# Side-chain replacements in a nanobody against a Deinococcus monooxygenase

The nanobody covered a mostly helical surface on the antibiotic biosynthesis monooxygenase of Deinococcus psychrotolerans, where leucines lay among glutamine and glutamate side chains, with a small hydrophobic patch of strand alongside. All structures and outcomes here were computed, and none was confirmed by experiment.

Target sequence: MMSTSVFIRHVTQPGERETVHSIWERHMAPNITTNGDHEAYFYCFDDNNQDVIVVYQQYTNAESAASFLQTPAYLAYLQEVEPYLMGPAEVTAASPIWVKKTS

Starting nanobody: EVQLVESGGGLVQAGESLRLSCAASGSLFDLVAMGWYRQPPGKQREGVAAINTKGTTVYAESVKGRFAISKANAKNTVYLQMNSLRPEDTAVYYCKVYLLFAGYWGQGTQVTVSS

Structure prediction before any mutation:
């Protein structure tokens, strides 16, 4: 079983980064918090571009990634957030081949 | 690579119905959901309806009870049944396909509702 990493870069409509964050926090954060198959999730603001969000997430496997994306919360998030995004996300799927453990 | 074919738009009178369809083909092994957005003249694109592979649906509040999204089993085709159309439903309607790590848009189809 190999973990699946996803790197995502969103560009928001000008001045809408906090709007996108608020939509994500309402729909996504509670479901991520309780999802045991999210091994890591970092929701970050780009420090050099006020309209850019970068996300790293890591799932236990590709099936668990697909299962999370099938939730009603994710679907509601996708529909609500779209008007505030500027074009498609840049998405890189990757396999983590070395992970620093923290205890 | 994913290809989308949208159809079913056109000009109708207020109160009439239209059915949009969107067929996706290509590399769809990780399909998550399909949906519809619309862009009214001079306005921001907005979500209309979406359906995931488990059949879960979401709708914009402005279309609940009038529009119904469905999908064809064994095909990657989504339909939007639009009933009781109003002039404010006039927009270019776009199909969107969500894969696990990517999204694809159709080219859009015009729906015009005259009073």
């Amino acid at each position: 079983m190999m973990s699946t990493s996803v790197f995502i870069r969103h560009v928001t409509q000008p001045g809408e980064r906090e709007t996108v964050h608020s939509i994500w926090e309402r729909h996504m954060a509670p479901n991520i918090t309780t999802n045991g198959d999210h091994e890591a999730y970092f929701y970050c603001f780009d420090d050099n571009n006020q309209d850019v969000i970068v996300v790293y997430q890591q799932y236990t496997n590709a099936e668990s990634a697909a299962s999370f994306l099938q939730t009603p919360a994710y679907l509601a998030y996708l529909q609500e957030v779209e008007p505030y995004l500027m074009g498609p996300a840049e998405v890189t799927a990757a396999s983590p081949i070395w992970v620093k453990k923290t205890s | 690579e994913v290809q989308l074919v949208e159809s079913g738009g056109g000009l109708v009178q207020a109160g009439e119905s239209l059915r949009l369809s969107c067929a996706a083909s290509g590399s769809l092994f990780d399909l998550v959901a399909m949906g519809w957005y619309r862009q009214p003249p001079g306005k921001q694109r907005e979500g209309v309806a979406a359906i995931n592979t488990k059949g879960t649906t979401v709708y914009a509040e402005s279309v609940k009870g009038r529009f119904a999204i469905s999908k064809a089993n064994a095909k990657n085709t989504v339909y939007l049944q639009m009933n009781s159309l109003r002039p404010e439903d006039t927009a270019v309607y776009y199909c969107k396909v969500y894969l696990l790590f990517a999204g694809y848009w159709g080219q859009g189809t015009q729906v015009t509702v005259s009073s």

Numbering runs sequentially along each chain and follows no antibody scheme. Each variant was made from the incumbent, the best design up to that point, and compared with it. All replacements were in the nanobody.

## A50→L

Replacing A50 in CDR2 with leucine was predicted to improve binding greatly. The alanine had rested against the target's helical L75 and Q79, and the leucine kept both while also reaching L78. The longer hydrophobic side chain probably filled space that a methyl group had left open. Elsewhere, nanobody V32 met target Y74 and nanobody Y98 formed a hydrogen bond to target E82, although the backbone of nanobody A49 lost its bond to target Q79. This variant became the incumbent.

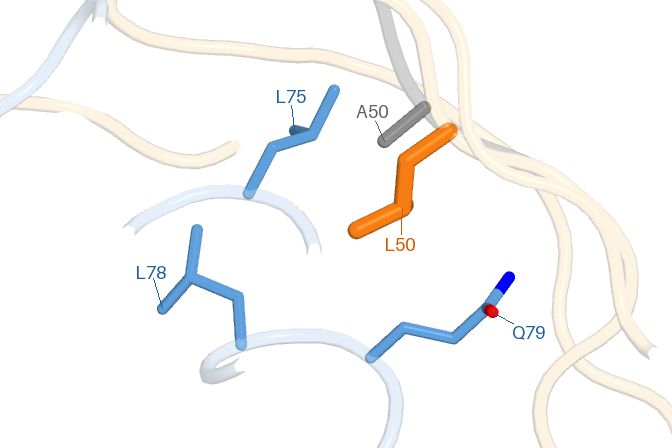
A50→L is shown beside target L75, L78 and Q79, with the old side chain in gray, the new one in orange and the target's residues in blue. Here and below, any dashes link polar atoms that lie close in one sampled model; the text goes by what most predictions agree on, which may be fewer bonds.

## T57→L

With leucine in place of T57 in CDR2, predicted binding was essentially unchanged. Both side chains only grazed target L75, so the added hydrophobic surface apparently found little to cover. The incumbent stayed.

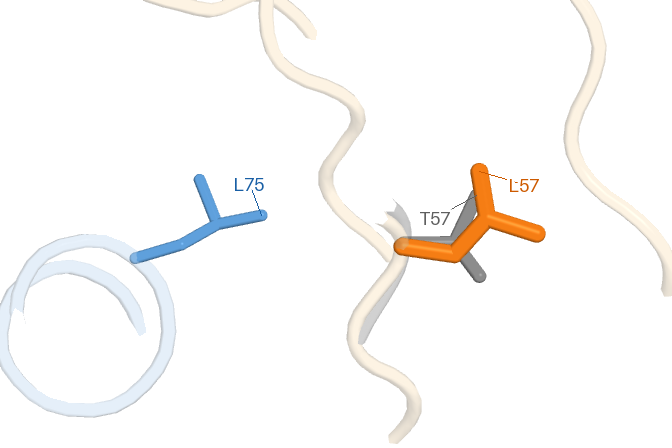
T57→L is shown with target L75.

## A102→G

The CDR3 replacement A102→G was predicted to stabilize the complex. Alanine had made no consistent contact, and glycine merely brushed P88 in a target loop. Nanobody N52 settled against target Q70, while nanobody L100 eased off target L69. These shifts did not clearly explain the gain, though glycine's backbone freedom may have let CDR3 sit more comfortably. G102 was carried forward.

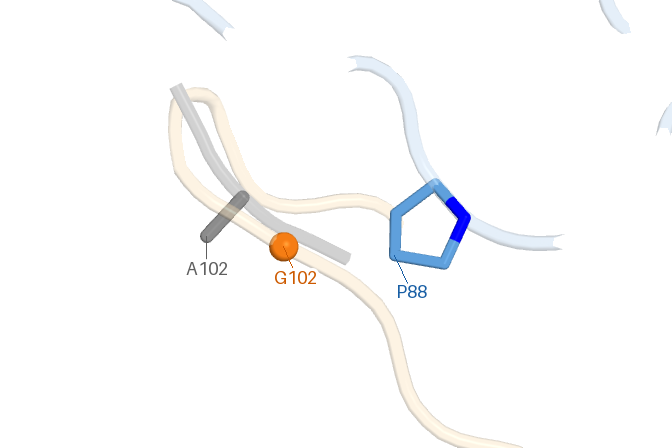
A102→G is shown with target P88.

## L50→A, F101→Y and G102→A

This variant, which restored two starting residues and put tyrosine at CDR3 position 101, was predicted to bind far worse. Alanine at 50 no longer reached target L78, and nearby CDR2 residues loosened: N52 and T56 left target L75, and V58 left target Q79. Y101 lay against target V91 and A93, where phenylalanine had met V91 alone. Undoing two favorable replacements probably accounted for much of the loss, and the tyrosine's share could not be separated. The variant was dropped.

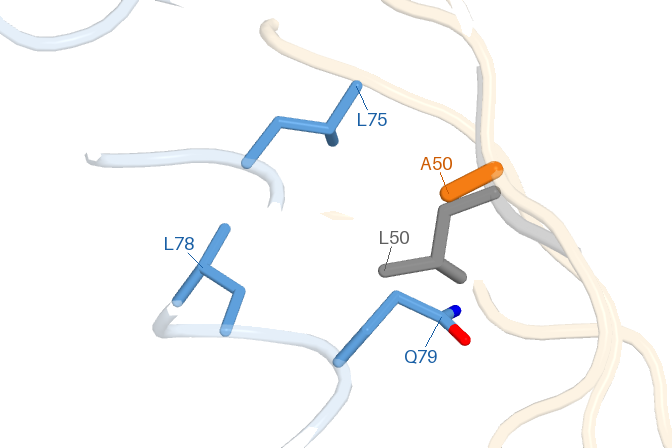
L50→A is shown with target L75, L78 and Q79.

## L31→I, V32→R and Y59→T

Two replacements in CDR1, L31→I and V32→R, together with Y59→T in CDR2, were computed to be unfavorable. Valine had nestled against target L69 and Y74, whereas arginine only skimmed target Q70, and the backbone of nanobody T53 lost its hydrogen bond to that glutamine. Positions 31 and 59 had little contact before or after. A long, charged side chain in a small hydrophobic site was the likeliest cause, though it was not tested alone. None was kept.

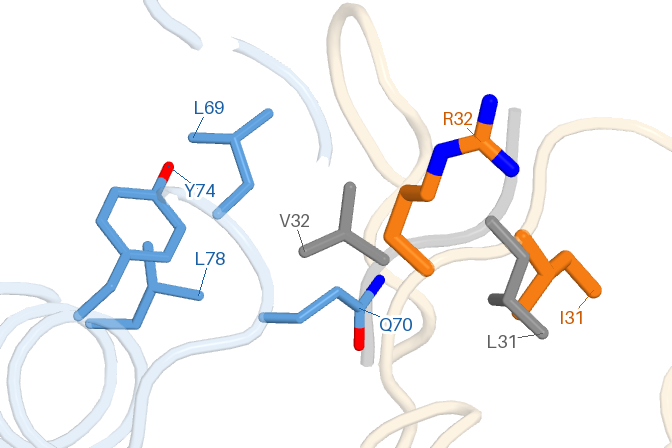
V32→R and L31→I are shown with target L69, Q70, Y74 and L78.

## F29→E, T56→N and L100→R

Combining F29→E in CDR1, T56→N in CDR2 and L100→R in CDR3 was predicted to improve binding. Arginine lay against target L69, which the leucine had been touching only lightly, perhaps using its aliphatic stem while leaving the charge in solvent. N56 kept the threonine's contact with target P72 but gave up L75, and nanobody T53 drew closer to target Q70. Position 29 made no lasting contact as either residue. No single replacement could be credited, and all three entered the incumbent.

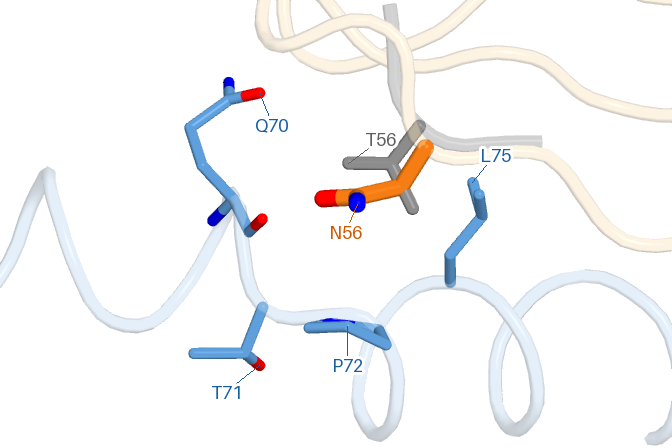
T56→N is shown with target Q70, T71, P72 and L75.

## T53→L, N56→T and R100→L

Putting leucine at CDR2 position 53 while restoring T56 and L100 was computed to be about neutral. L53 kept the backbone hydrogen bond and the packing against target Q70 but could not make threonine's side-chain bond. T56 regained target L75, and L100 again touched target L69 and V91 only lightly. Losses and gains may have cancelled, but the result cautioned against treating N56 or R100 as essential. The incumbent was retained.

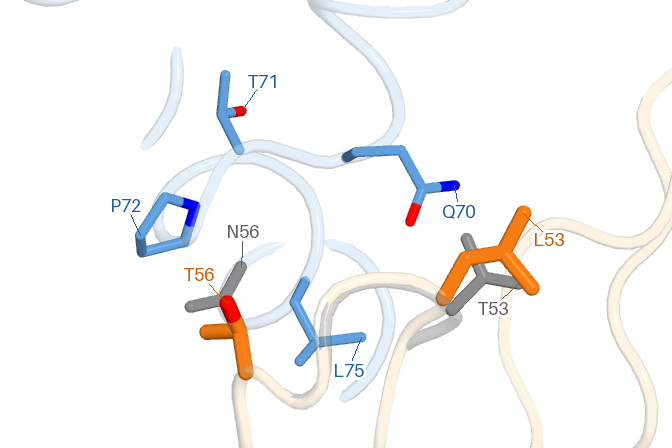
N56→T and T53→L are shown with target Q70, T71, P72 and L75.

## Y59→Q

Glutamine at CDR2 position 59 left predicted binding much as it was. Like the tyrosine, it sat at the fringe of target Q79, and its amide found no hydrogen-bond partner on the target. Y59 stayed.

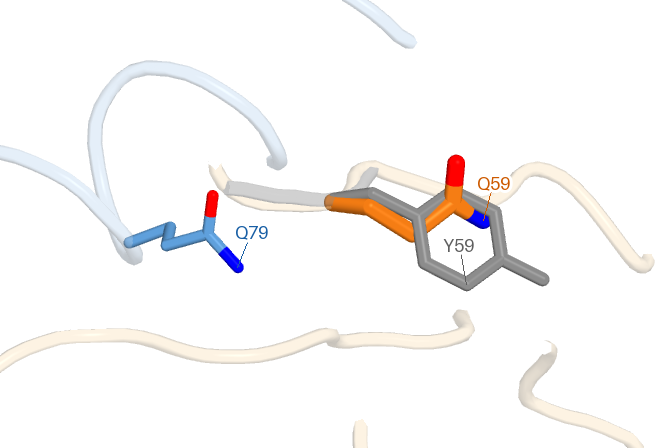
Y59→Q is shown with target Q79.

## L31→N, L50→I and Y59→L

Together, L31→N, L50→I and Y59→L were predicted to impair binding. Isoleucine touched the same target residues as leucine, L75, L78 and Q79, and positions 31 and 59 remained marginal. The losses appeared elsewhere: framework Y37 lost its hydrogen bond to the backbone of target L78, and CDR2 residues T53 and N56 slipped off target Q70 and P72, respectively. Isoleucine branches closer to the backbone and may have seated the helix differently, but its role was not isolated. The variant was set aside.

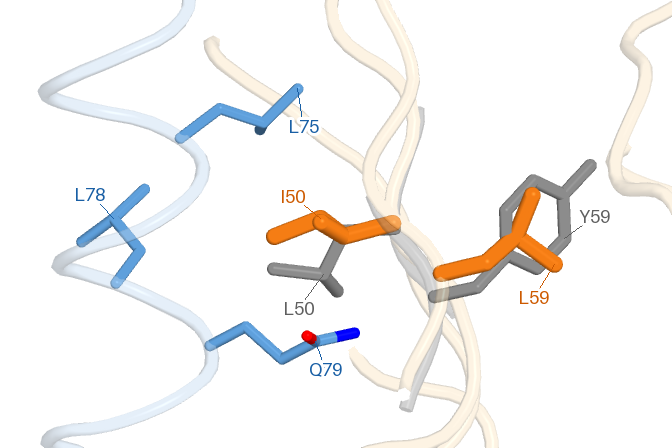
L50→I and Y59→L are shown with target L75, L78 and Q79.

## L50→A, R100→M and F101→Y

A variant with alanine at 50, methionine at 100 and tyrosine at 101 was predicted to destabilize the complex. A50 held only target L75, giving up L78 and Q79, and nanobody Y98 lost its hydrogen bond to target E82. In CDR3, methionine reached target A66 as well as L69, and tyrosine covered the same V91 and A93 as phenylalanine. Shrinking position 50 was the most plausible cause, given its earlier effect alone. The incumbent stood.

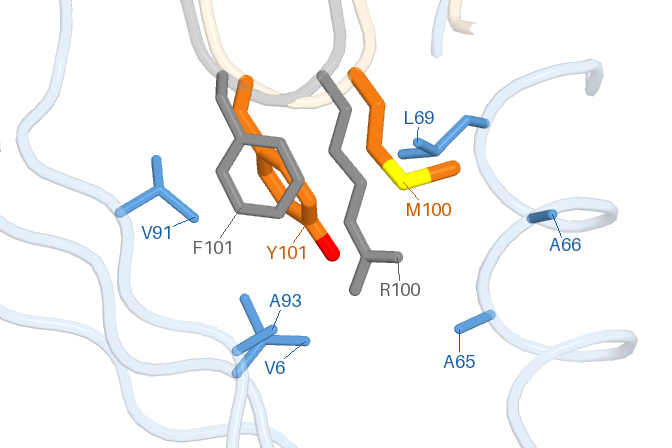
R100→M and F101→Y are shown with target V6, A65, A66, L69, V91 and A93.

## Y59→W

Enlarging Y59 to tryptophan was predicted neither to help nor to harm binding appreciably. The bigger ring still only grazed target Q79, suggesting that it had no pocket to fill. It was not adopted.

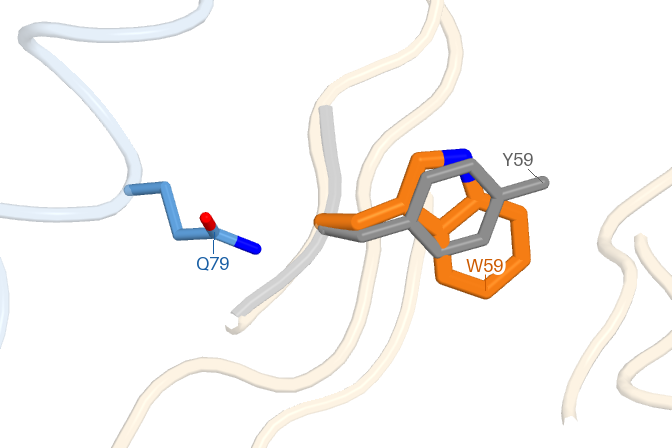
Y59→W is shown with target Q79.

## Y98→L

The nanobody was predicted to bind worse with leucine in place of Y98 in CDR3. Tyrosine had both leaned on target L78 and hydrogen-bonded to target E82, and leucine preserved only the hydrophobic contact. The site therefore seemed to favor a side chain that could also offer a donor to the carboxylate, although the ring's shape may have mattered too. Y98 remained.

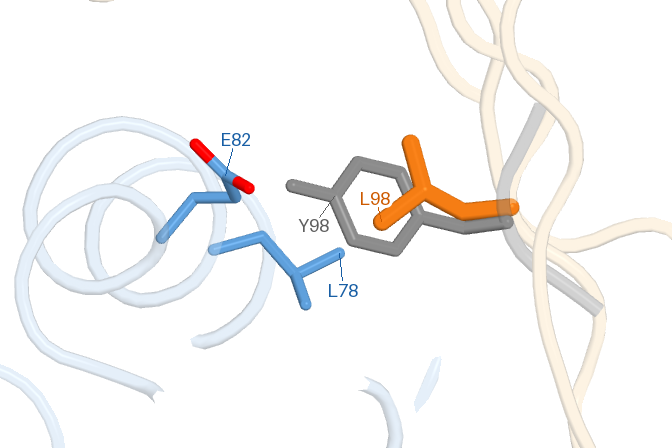
Y98→L is shown with target L78 and E82.

## Y59→V

Shortening Y59 to valine made no real difference to predicted binding. The slight contact with target Q79 persisted, as it had with glutamine and tryptophan, so this position appeared indifferent to size and polarity. The incumbent was unchanged.

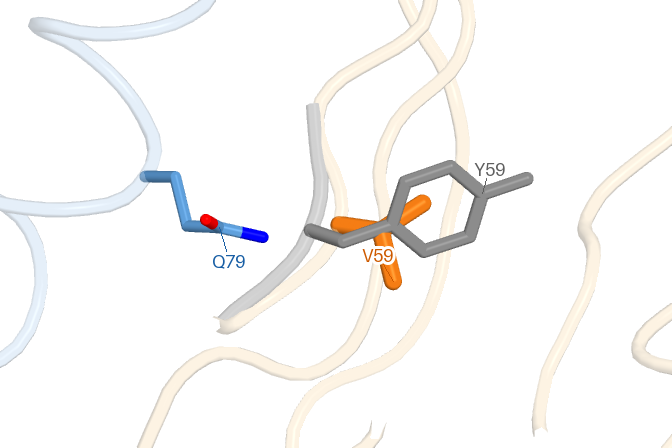
Y59→V is shown with target Q79.

## L31→D, N52→T and V58→Y

L31→D in CDR1, with N52→T and V58→Y in CDR2, was computed to be highly unfavorable. The variant could not be placed reliably on the target, so its contacts were unknown. In the incumbent, N52 had hydrogen-bonded to the backbone of target Q70 and rested against Q70 and L75, while V58 lay on target L75, A76 and Q79. Threonine may have been too short for that bond, or tyrosine too bulky against the helix, and the new charge at 31 could not be ruled out. All three were discarded.

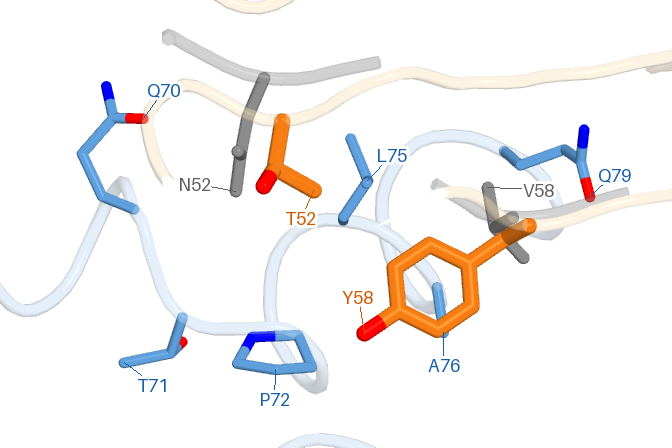
V58→Y and N52→T are shown with target Q70, T71, P72, L75, A76 and Q79, the variant laid onto the earlier design's pose.

## L31→F

Phenylalanine at CDR1 position 31 was predicted to bind about as well as leucine, which had only brushed target Q70. A hydrogen bond to Q70 appeared, but it came from the nanobody backbone, and the ring found nothing to rest on. L31 was retained.

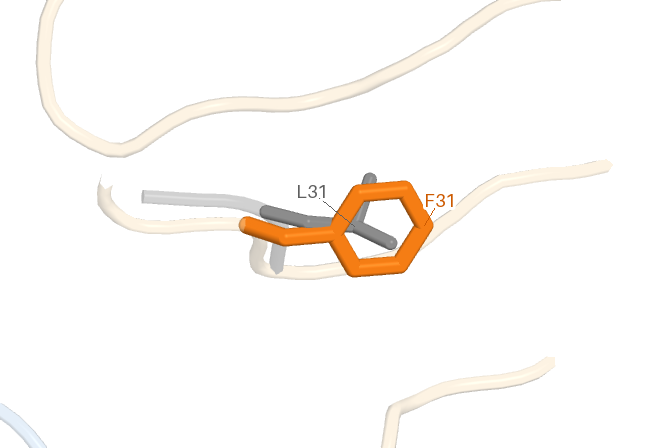
L31→F is shown alone, with no target residue close enough to be drawn.

## N52→Y, K96→L and Y98→F

N52→Y in CDR2, combined with K96→L and Y98→F in CDR3, was predicted to impair binding severely. The nanobody took up a different pose. Y52 lay on target P83 and hydrogen-bonded to target Q13 and the backbone of L85, while L96 met target P88 and F98 covered the target stretch from L85 to P88. Gone were N52's bond to the backbone of target Q70, and both K96's salt bridge and Y98's hydrogen bond to target E82. Removing these polar anchors together probably unseated the original pose. The variant was rejected.

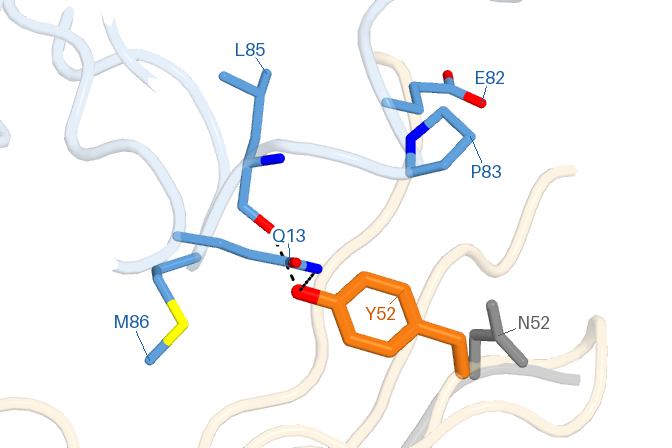
N52→Y is shown with target Q13, E82, P83, L85 and M86, the old binder laid onto the new pose.

## The final design

The best design carried F29→E, A50→L, T56→N, L100→R and A102→G. It was predicted to bind far better than the starting nanobody, with a confidently modelled interface.

Final nanobody: EVQLVESGGGLVQAGESLRLSCAASGSLEDLVAMGWYRQPPGKQREGVALINTKGNTVYAESVKGRFAISKANAKNTVYLQMNSLRPEDTAVYYCKVYLRFGGYWGQGTQVTVSS

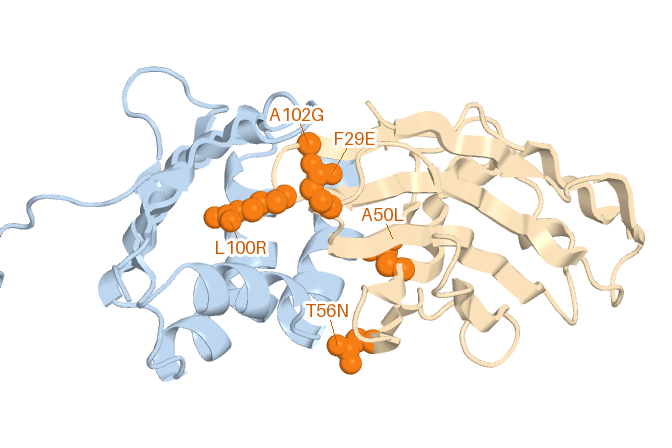
The whole final complex is shown with the target in pale blue, the nanobody in pale orange and the side chains that differ from the start as orange spheres.

## What this target wants from a binder

The predictions favored hydrophobic packing on the helical face around target L75, L78 and Q79, above all from leucine at nanobody position 50, with V58 alongside and V32 against target L69 and Y74. Polar anchors flanked this patch: nanobody N52 and T53 at target Q70, and K96 and Y98 at target E82, with the tyrosine doing better than leucine. Glycine was favored over alanine at 102. Framework Y37, Q44 and W105 also met the helix, and F101 covered target V91 and A93, but none of these was tested alone.

The predictions argued against shrinking position 50 or removing the partners of target E82. Less certainly, since they came only in combinations, they disfavored arginine at 32, bulk at 58 and the loss of asparagine at 52. The single replacements at nanobody positions 31, 57 and 59 offered no predicted gain, probably because those side chains lay at the rim of the interface.